Designing a helical minibinder against HlyU

How does a small helical protein grip a surface where greasy side chains lie among charged ones? It must cover the former while giving the latter partners or leaving them in water. Our target, the transcriptional activator HlyU from a Phyllobacteriaceae bacterium, poses this problem to a binder of 79 residues.

Target sequence: MSFLKKLFGLGGAAAPADEPAAETRDYKGYVIAAAPLREGAQWRLAGSVSRETDKGRQEHRFIRADVFADRADAIRFAFMKGERLVDELGENVFL

Starting binder: MEKEEKIRKLLRQIVYQIKDAREDTKAYIKYILEEGKEAGEFDEEEVEAVIYEIRQQMKRLNKMFKKLYELVKELEEEQ

Predicted complex (target, then binder):
């Protein structure tokens, strides 16, 4: 069921041909993906926090009501949101 | 003591998770309402996927409460 991949663009496969790929950043041992969703002329804040472990991949997806005209702003705030999740929840981010 | 600090930290994390889940839920609901308005009806698969994501937030919160319970039990055993 890849509704969320299609909805949020996190998988990239359903994205329009001219839509940029998701950006990632390593943060405190976690991978933060900034994957804003195109909504007309605007970009919705969305992304994920993930980690590979010996027991498999863990992931925490997020979305917000915030939209931006400039994709770079959406990217910046998505990284800030993902980093906040890591800082606030630590190991509990994947419960 | 160390256990008391872990309990305080977990309580703060629980408050954060509640606030964060509220914002996530608002965004998911806004999305579904806009989609339904544009399409003239709701897509059942989209609604179910949104419910799934909201449930993940609730499951996380429930697991945090379970951890809190266990920490409190451990503190009582140490006293």
């Amino acid at each position: 069921m890849s509704f969320l991949k299609k909805l949020f663009g996190l998988g990239g496969a359903a994205a329009p041909a001219d839509e940029p790929a998701a950006e990632t950043r390593d943060y405190k041992g976690y991978v933060i993906a900034a994957a804003p969703l195109r909504e007309g002329a605007q970009w919705r804040l969305a992304g994920s926090v993930s980690r590979e472990t010996d027991k498999g991949r863990q992931e925490h997806r997020f979305i917000r009501a915030d939209v931006f005209a400039d994709r770079a702003d959406a990217i910046r705030f998505a990284f800030m949101k993902g980093e906040r999740l890591v800082d606030e929840l630590g190991e509990n981010v994947f419960l | 003591m160390e256990k008391e600090e872990k309990i305080r930290k977990l309580l703060r994390q629980i408050v954060y998770q509640i606030k964060d889940a509220r914002e996530d839920t608002k965004a998911y609901i806004k999305y579904i309402l806009e989609e339904g308005k544009e399409a003239g009806e709701f897509d059942e698969e989209e609604v179910e996927a949104v419910i799934y994501e909201i449930r993940q937030q609730m499951k996380r919160l429930n697991k945090m409460f379970k951890k809190l319970y266990e920490l409190v039990k451990e503190l009582e055993e140490e006293q």

Every structure and outcome here is a computed prediction, and none comes from experiment.

Initially, binder helix 1 runs from target Leu89 past Lys81 to Ile63 and Arg64, while helix 2 meets target His60, Arg61 and Leu95. Each variant mutates the incumbent, the best binder so far, and replaces it only by ranking higher.

We begin with Q57F, at a helix 2 glutamine that grazes target His60 and Arg61. The modeled complex suggests that this loosens binding. The phenylalanine finds no lasting partner, so it may simply leave a greasy ring beside a polar patch.

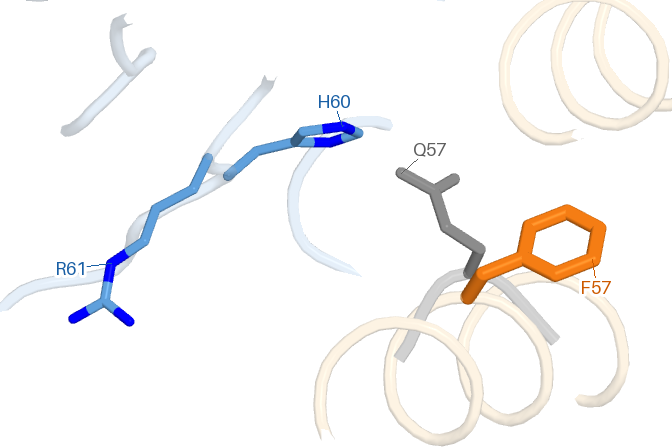
Q57F near target His60 and Arg61, with the old side chain gray, the new one orange and target residues blue. These views use one predicted model apiece and draw its polar contacts as dashes; a bond that most other predictions lack is treated as absent in the text.

K63E reverses the charge of a helix 2 lysine resting on target Leu95. Predicted target engagement is comparable to the incumbent's. The glutamate also rests on Leu95, suggesting that charge matters little to this contact. A new salt bridge from binder Glu45 to target Lys5 brings no net gain.

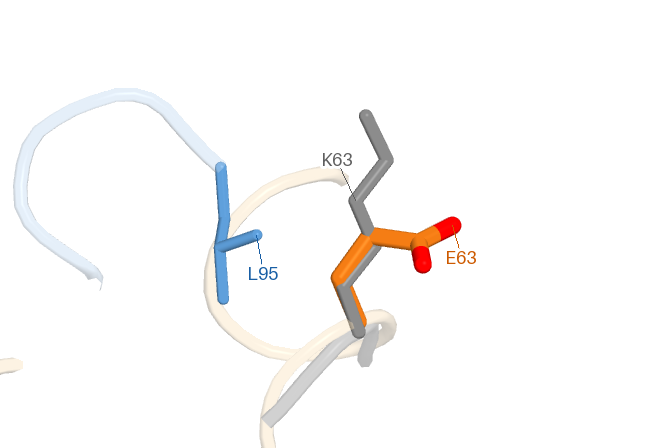
K63E beside target Leu95.

Next come L10I, E23L, A49V and Q57I together. Binder Glu23 lies against target Arg64, Leu10 and Gln57 only skim the target, and Ala49 stands clear. Following these mutations, the target is expected to be bound less well. None of the new residues holds a contact, and we cannot apportion the blame.

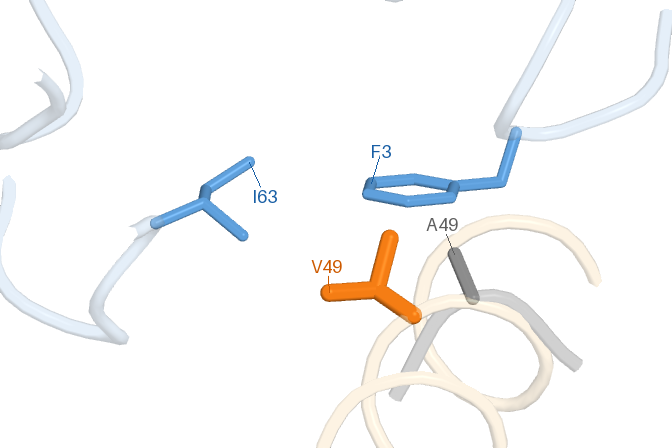
A49V with target Phe3 and Ile63, the old binder superimposed on the new pose.

Y28V shrinks a helix 1 tyrosine that leans on target Ile63. The computed verdict is unchanged binding. Valine still reaches Ile63, and binder Asp24 gains a hydrogen bond to that residue's backbone, so the ring seems dispensable.

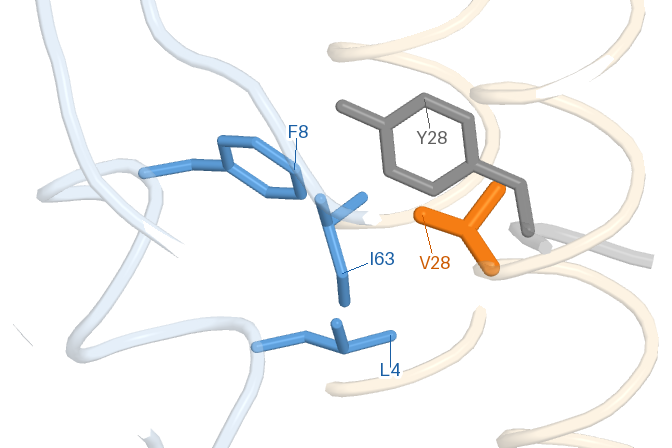
Y28V with target Leu4, Phe8 and Ile63.

E23M removes the charge from a helix 1 glutamate lying against target Arg64. Note that predicted affinity stays as it is. Methionine keeps the contact, which apparently needs no acid, and binder Glu45 again pairs with target Lys5.

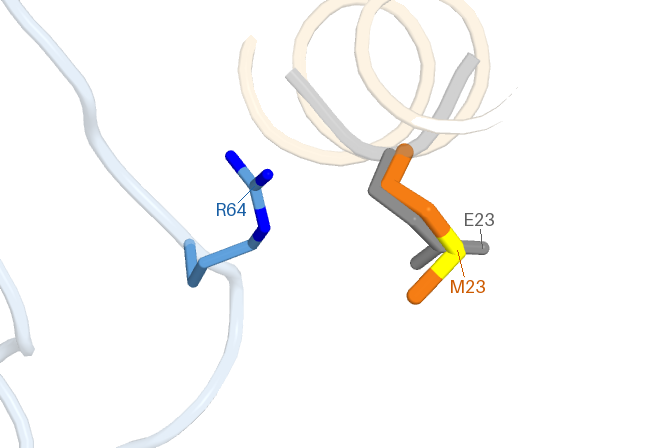
E23M beside target Arg64.

Consider Y16H, A27G, K30L and R60K. Binder Tyr16 hydrogen-bonds to target Lys81 and covers target Arg84, Leu85, Glu88 and Leu89. Binder Ala27 meets target Ile63 and Arg64, Lys30 is free, and Arg60 holds target His60, Val93 and Leu95. When it comes to this combination, modeled binding gets worse. His16 retains only target Glu88, a plausible cause, although it is not isolated. Binder Leu30 gains target Ala65, Gly27 makes only glancing contact, and Lys60 keeps the arginine's partners.

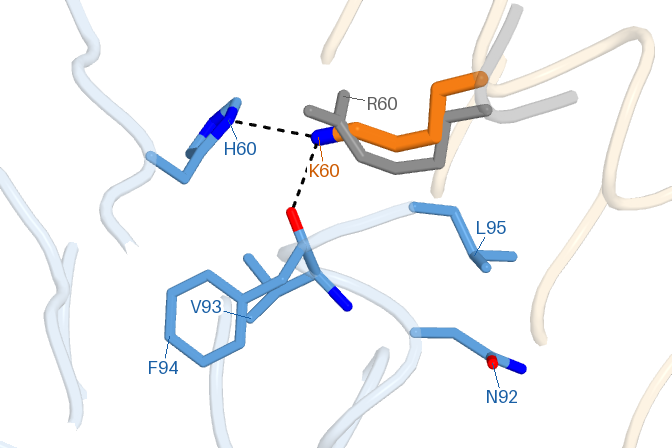
R60K with target His60, Asn92, Val93, Phe94 and Leu95.

Now take A27G alone, deleting the helix 1 methyl group that meets target Ile63 and Arg64. The modeled complex suggests tighter binding, and this variant becomes the incumbent. Glycine itself only brushes the target, but binder Lys30 now reaches target Ala65, and binder Tyr31 reaches target Leu37 and Ile63. Glycine usually costs helix stability, yet here it may let the helix settle closer. The accompanying mutations in the previous variant presumably outweigh this benefit.

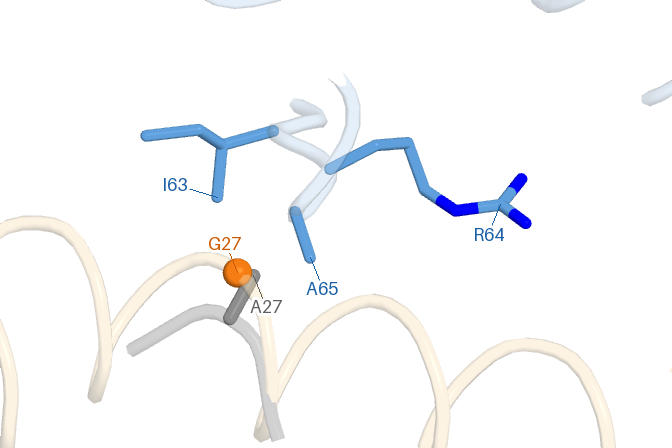
A27G with target Ile63, Arg64 and Ala65.

Y28A removes a binder ring that now touches target Phe3 and Ile63. Predicted engagement matches the incumbent's. Alanine scarcely reaches Ile63, while binder Glu34 picks up target Glu39. As with valine, the interface seems able to manage without the ring.

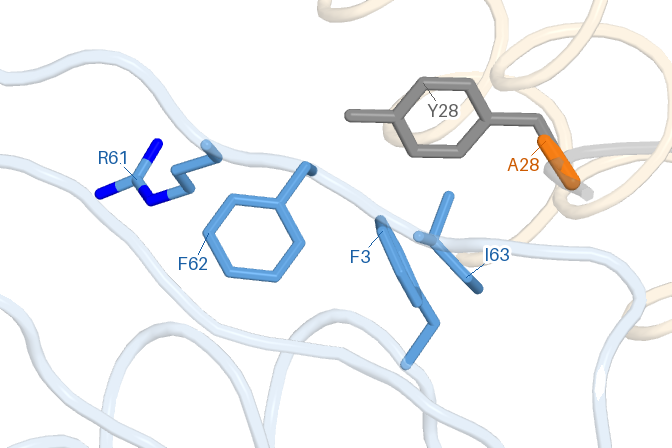
Y28A with target Phe3, Arg61, Phe62 and Ile63.

D43N neutralizes a binder loop residue with no regular target partner. After this mutation, the target is expected to be bound about as well. The asparagine also stays off the interface, and binder Glu46 loses target Ser2 at no evident cost.

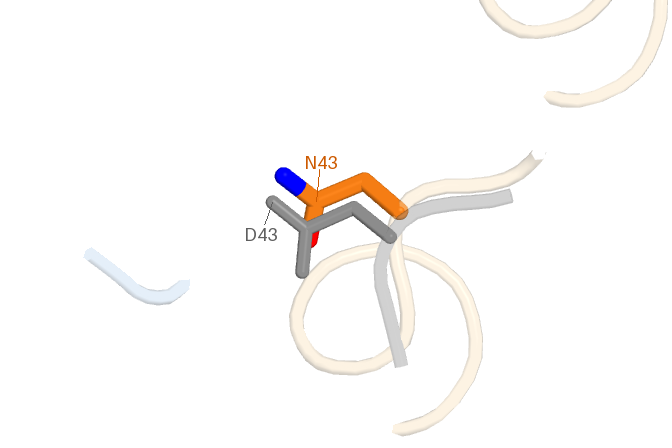
D43N, with no target residue near enough to draw.

Y16I, E34V, E35Q and E38D all alter helix 1. Tyr16 covers the target helix between Arg84 and Leu89, Glu34 and Glu38 graze target Glu39 and Gly40 respectively, and Glu35 is free. The computed verdict is reduced binding. Ile16 keeps target Glu88 and Leu89 but loses Arg84 and Leu85, and binder Asp20 ends up near the like charge of target Glu88. The other new residues touch little or nothing. Poorer packing and repulsion may both contribute.

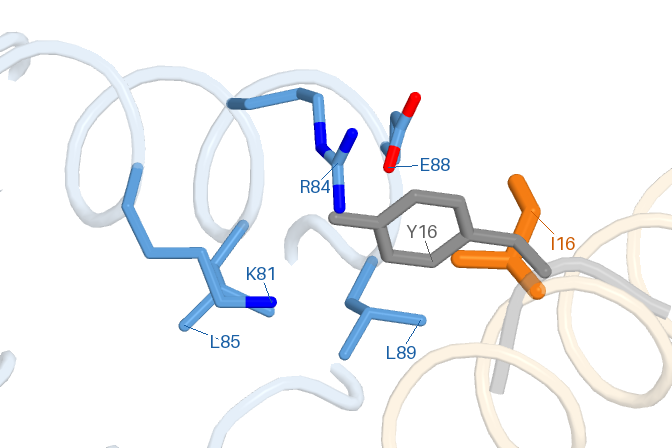
Y16I with target Lys81, Arg84, Leu85, Glu88 and Leu89.

D24N turns a helix 1 acid, now resting on target Phe62, into an amide. This leaves predicted affinity about where it is. Asn24 keeps that contact and adds hydrogen bonds to target Arg64 and the Ile63 backbone. Binder Arg60, however, loses its bond to the target Val93 backbone, so gains and losses may cancel.

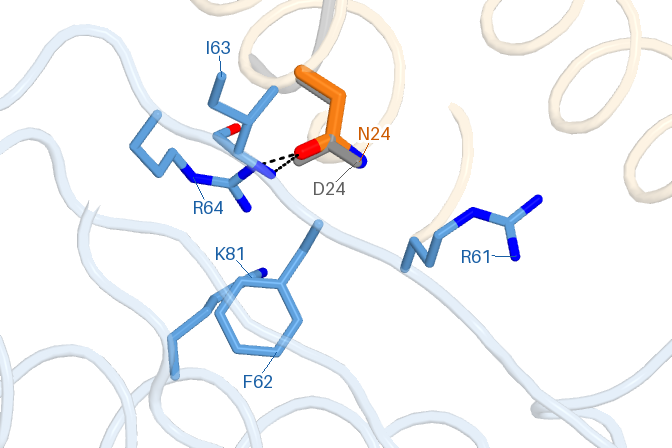
D24N with target Arg61, Phe62, Ile63, Arg64 and Lys81.

Y16L changes only the binder tyrosine spanning target Arg84, Leu85, Glu88 and Leu89. Here modeled binding gets far worse. Leucine holds only Glu88, and binder Glu46 and Arg60 lose hydrogen bonds to the target backbone. Taken with histidine and isoleucine, this suggests that spanning the patch takes tyrosine's long, flat side chain, and that hydrophobicity alone is not enough.

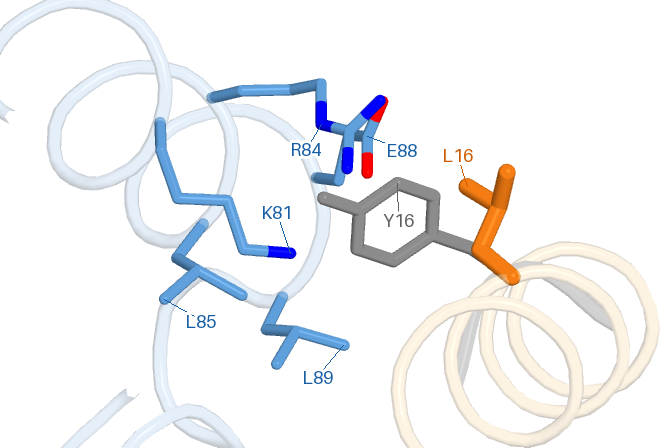
Y16L with target Lys81, Arg84, Leu85, Glu88 and Leu89.

G27S, Y28P, E46F and A49V involve both helices. Gly27 skims the target around Ile63, Tyr28 touches target Phe3 and Ile63, Glu46 holds target Ser2 and Phe3, and Ala49 meets target Leu4. The modeled complex suggests much looser binding. The pose shifts, putting Pro28 on target Ala65, Phe46 on target Arg44 and Ala65, and Val49 on target Phe3, Leu4 and Ile63. Proline may distort helix 1 and serine may crowd its approach, but neither effect is isolated.

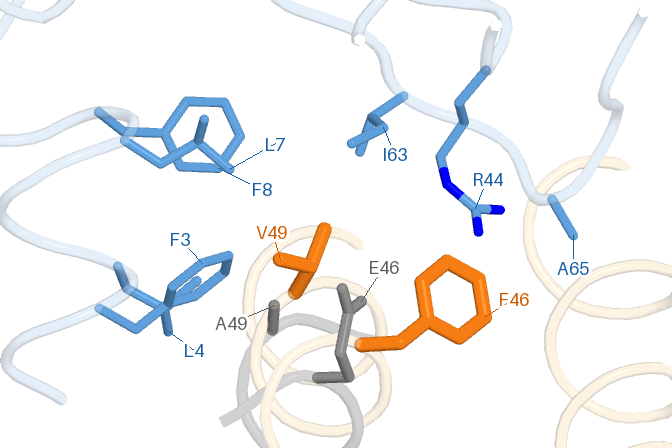
E46F and A49V with target Phe3, Leu4, Leu7, Phe8, Arg44, Ile63 and Ala65, the old binder superimposed on the new pose.

D20P replaces the helix 1 aspartate that forms a salt bridge with target Lys81. Predicted engagement is greatly reduced. Proline touches target Leu85, but the bridge is gone, as are hydrogen bonds from binder Gln13, Glu46 and Arg60 to the target backbone. Proline lacks both the charge and the backbone NH that a helix uses, and either lack could matter.

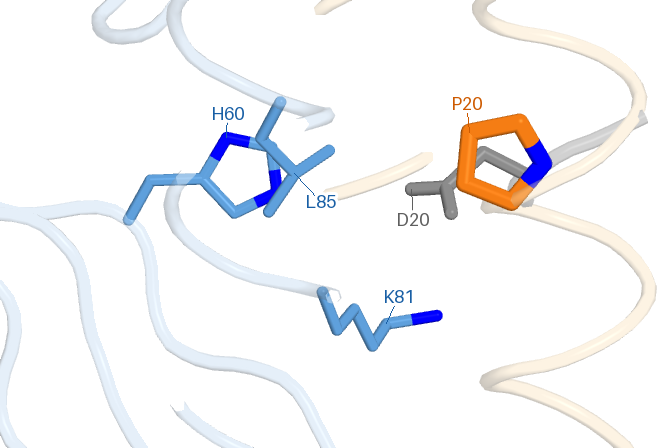
D20P with target His60, Lys81 and Leu85.

Now D24N returns with Y31H, E48Q and E53Y. On helix 1, Asp24 touches target Phe62, and Tyr31 touches target Phe3, Leu37 and Ile63. On helix 2, Glu48 is free and Glu53 pairs with target Arg61. Following these mutations, the target is expected to be bound better, and all four pass into the incumbent.

The pose shifts. Asn24 hydrogen-bonds to the target backbone at Ile63 and Ala65, while binder Tyr28 bonds to the Ile63 backbone and lies against target Arg64 and Ala65. His31 and Gln48 have no lasting partners, and Tyr53 only grazes target Arg64. The backbone bonds may explain the gain, but D24N alone is neutral, so credit belongs to the combination.

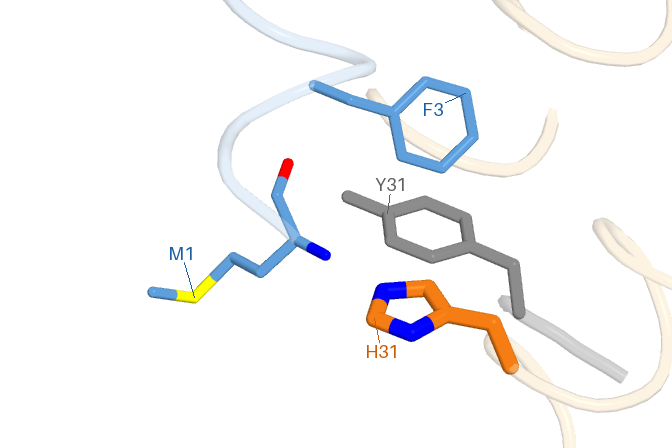
Y31H with target Met1 and Phe3, the old binder superimposed on the new pose.

In this setting, Y28A removes a tyrosine that contacts target Phe3, Arg64, Ala65 and the Ile63 backbone. The computed verdict is essentially unchanged binding. Alanine hardly reaches the target, but binder Gln13, Tyr16 and Glu23 gain contacts with target Glu88, Leu85 and Arg64 respectively, which may compensate.

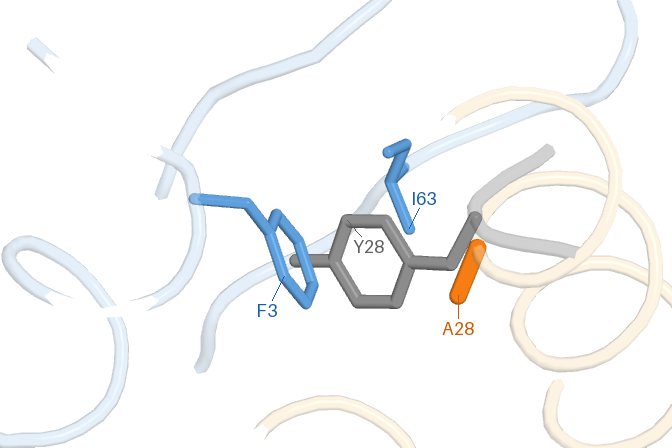
Y28A with target Phe3 and Ile63, the old binder superimposed on the new pose.

Take D20N, I32V, A49G and R60K. Binder Asp20 bridges to target Arg64 and Lys81, Ile32 is off the interface, Ala49 meets target Leu4 and Phe8, and Arg60 holds target His60 and Leu95. Note that predicted affinity weakens. Lys60 keeps its partners and Val32 stays clear, but Asn20 loses the salt bridges and Gly49 most of its packing. The lost charge is a likely contributor, consistent with D20P, though not proven.

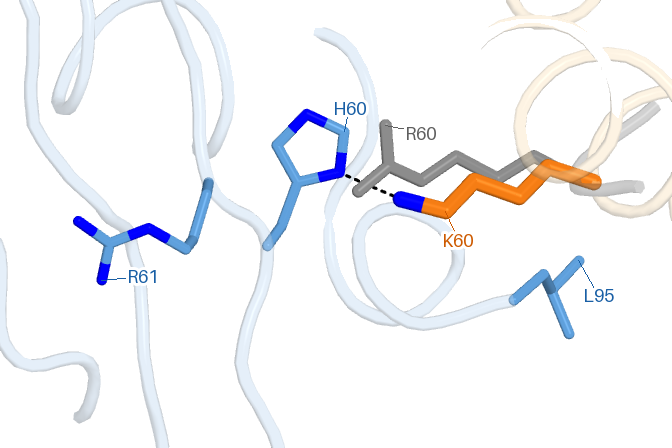
R60K with target His60, Arg61 and Leu95.

The best design overall carries D24N, A27G, Y31H, E48Q and E53Y. It ranks far above the start, and its interface is predicted with confidence.

Final binder: MEKEEKIRKLLRQIVYQIKDARENTKGYIKHILEEGKEAGEFDEEEVQAVIYYIRQQMKRLNKMFKKLYELVKELEEEQ

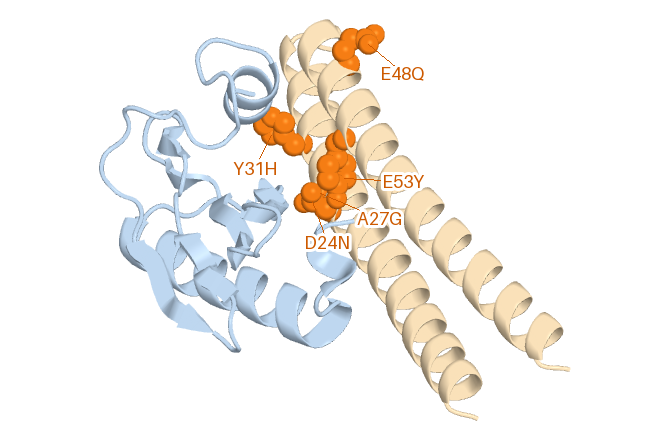
The final complex, with the target pale blue, the binder pale orange and side chains that differ from the start as orange spheres.

What does this target want? On binder helix 1, the predictions favor tyrosine at 16 across the target helix, an acid at 20 facing target Arg64 and Lys81, and glycine at 27. They favor asparagine at 24, bonding to the target backbone, in company with His31, Gln48 and Tyr53. Position 28 contacts the target but tolerates smaller side chains.

Elsewhere in the model, binder Gln13 and Lys67 hydrogen-bond to target Asn92, the long Arg60 and Lys63 side chains cover target Leu95, and Glu46, Ala49 and Tyr52 cover the patch at target Leu4 and Phe8, though none is shown to be essential. The predictions argue against shrinking Tyr16, placing proline in helix 1, putting a greasy residue at 57 and, less certainly, neutralizing Asp20.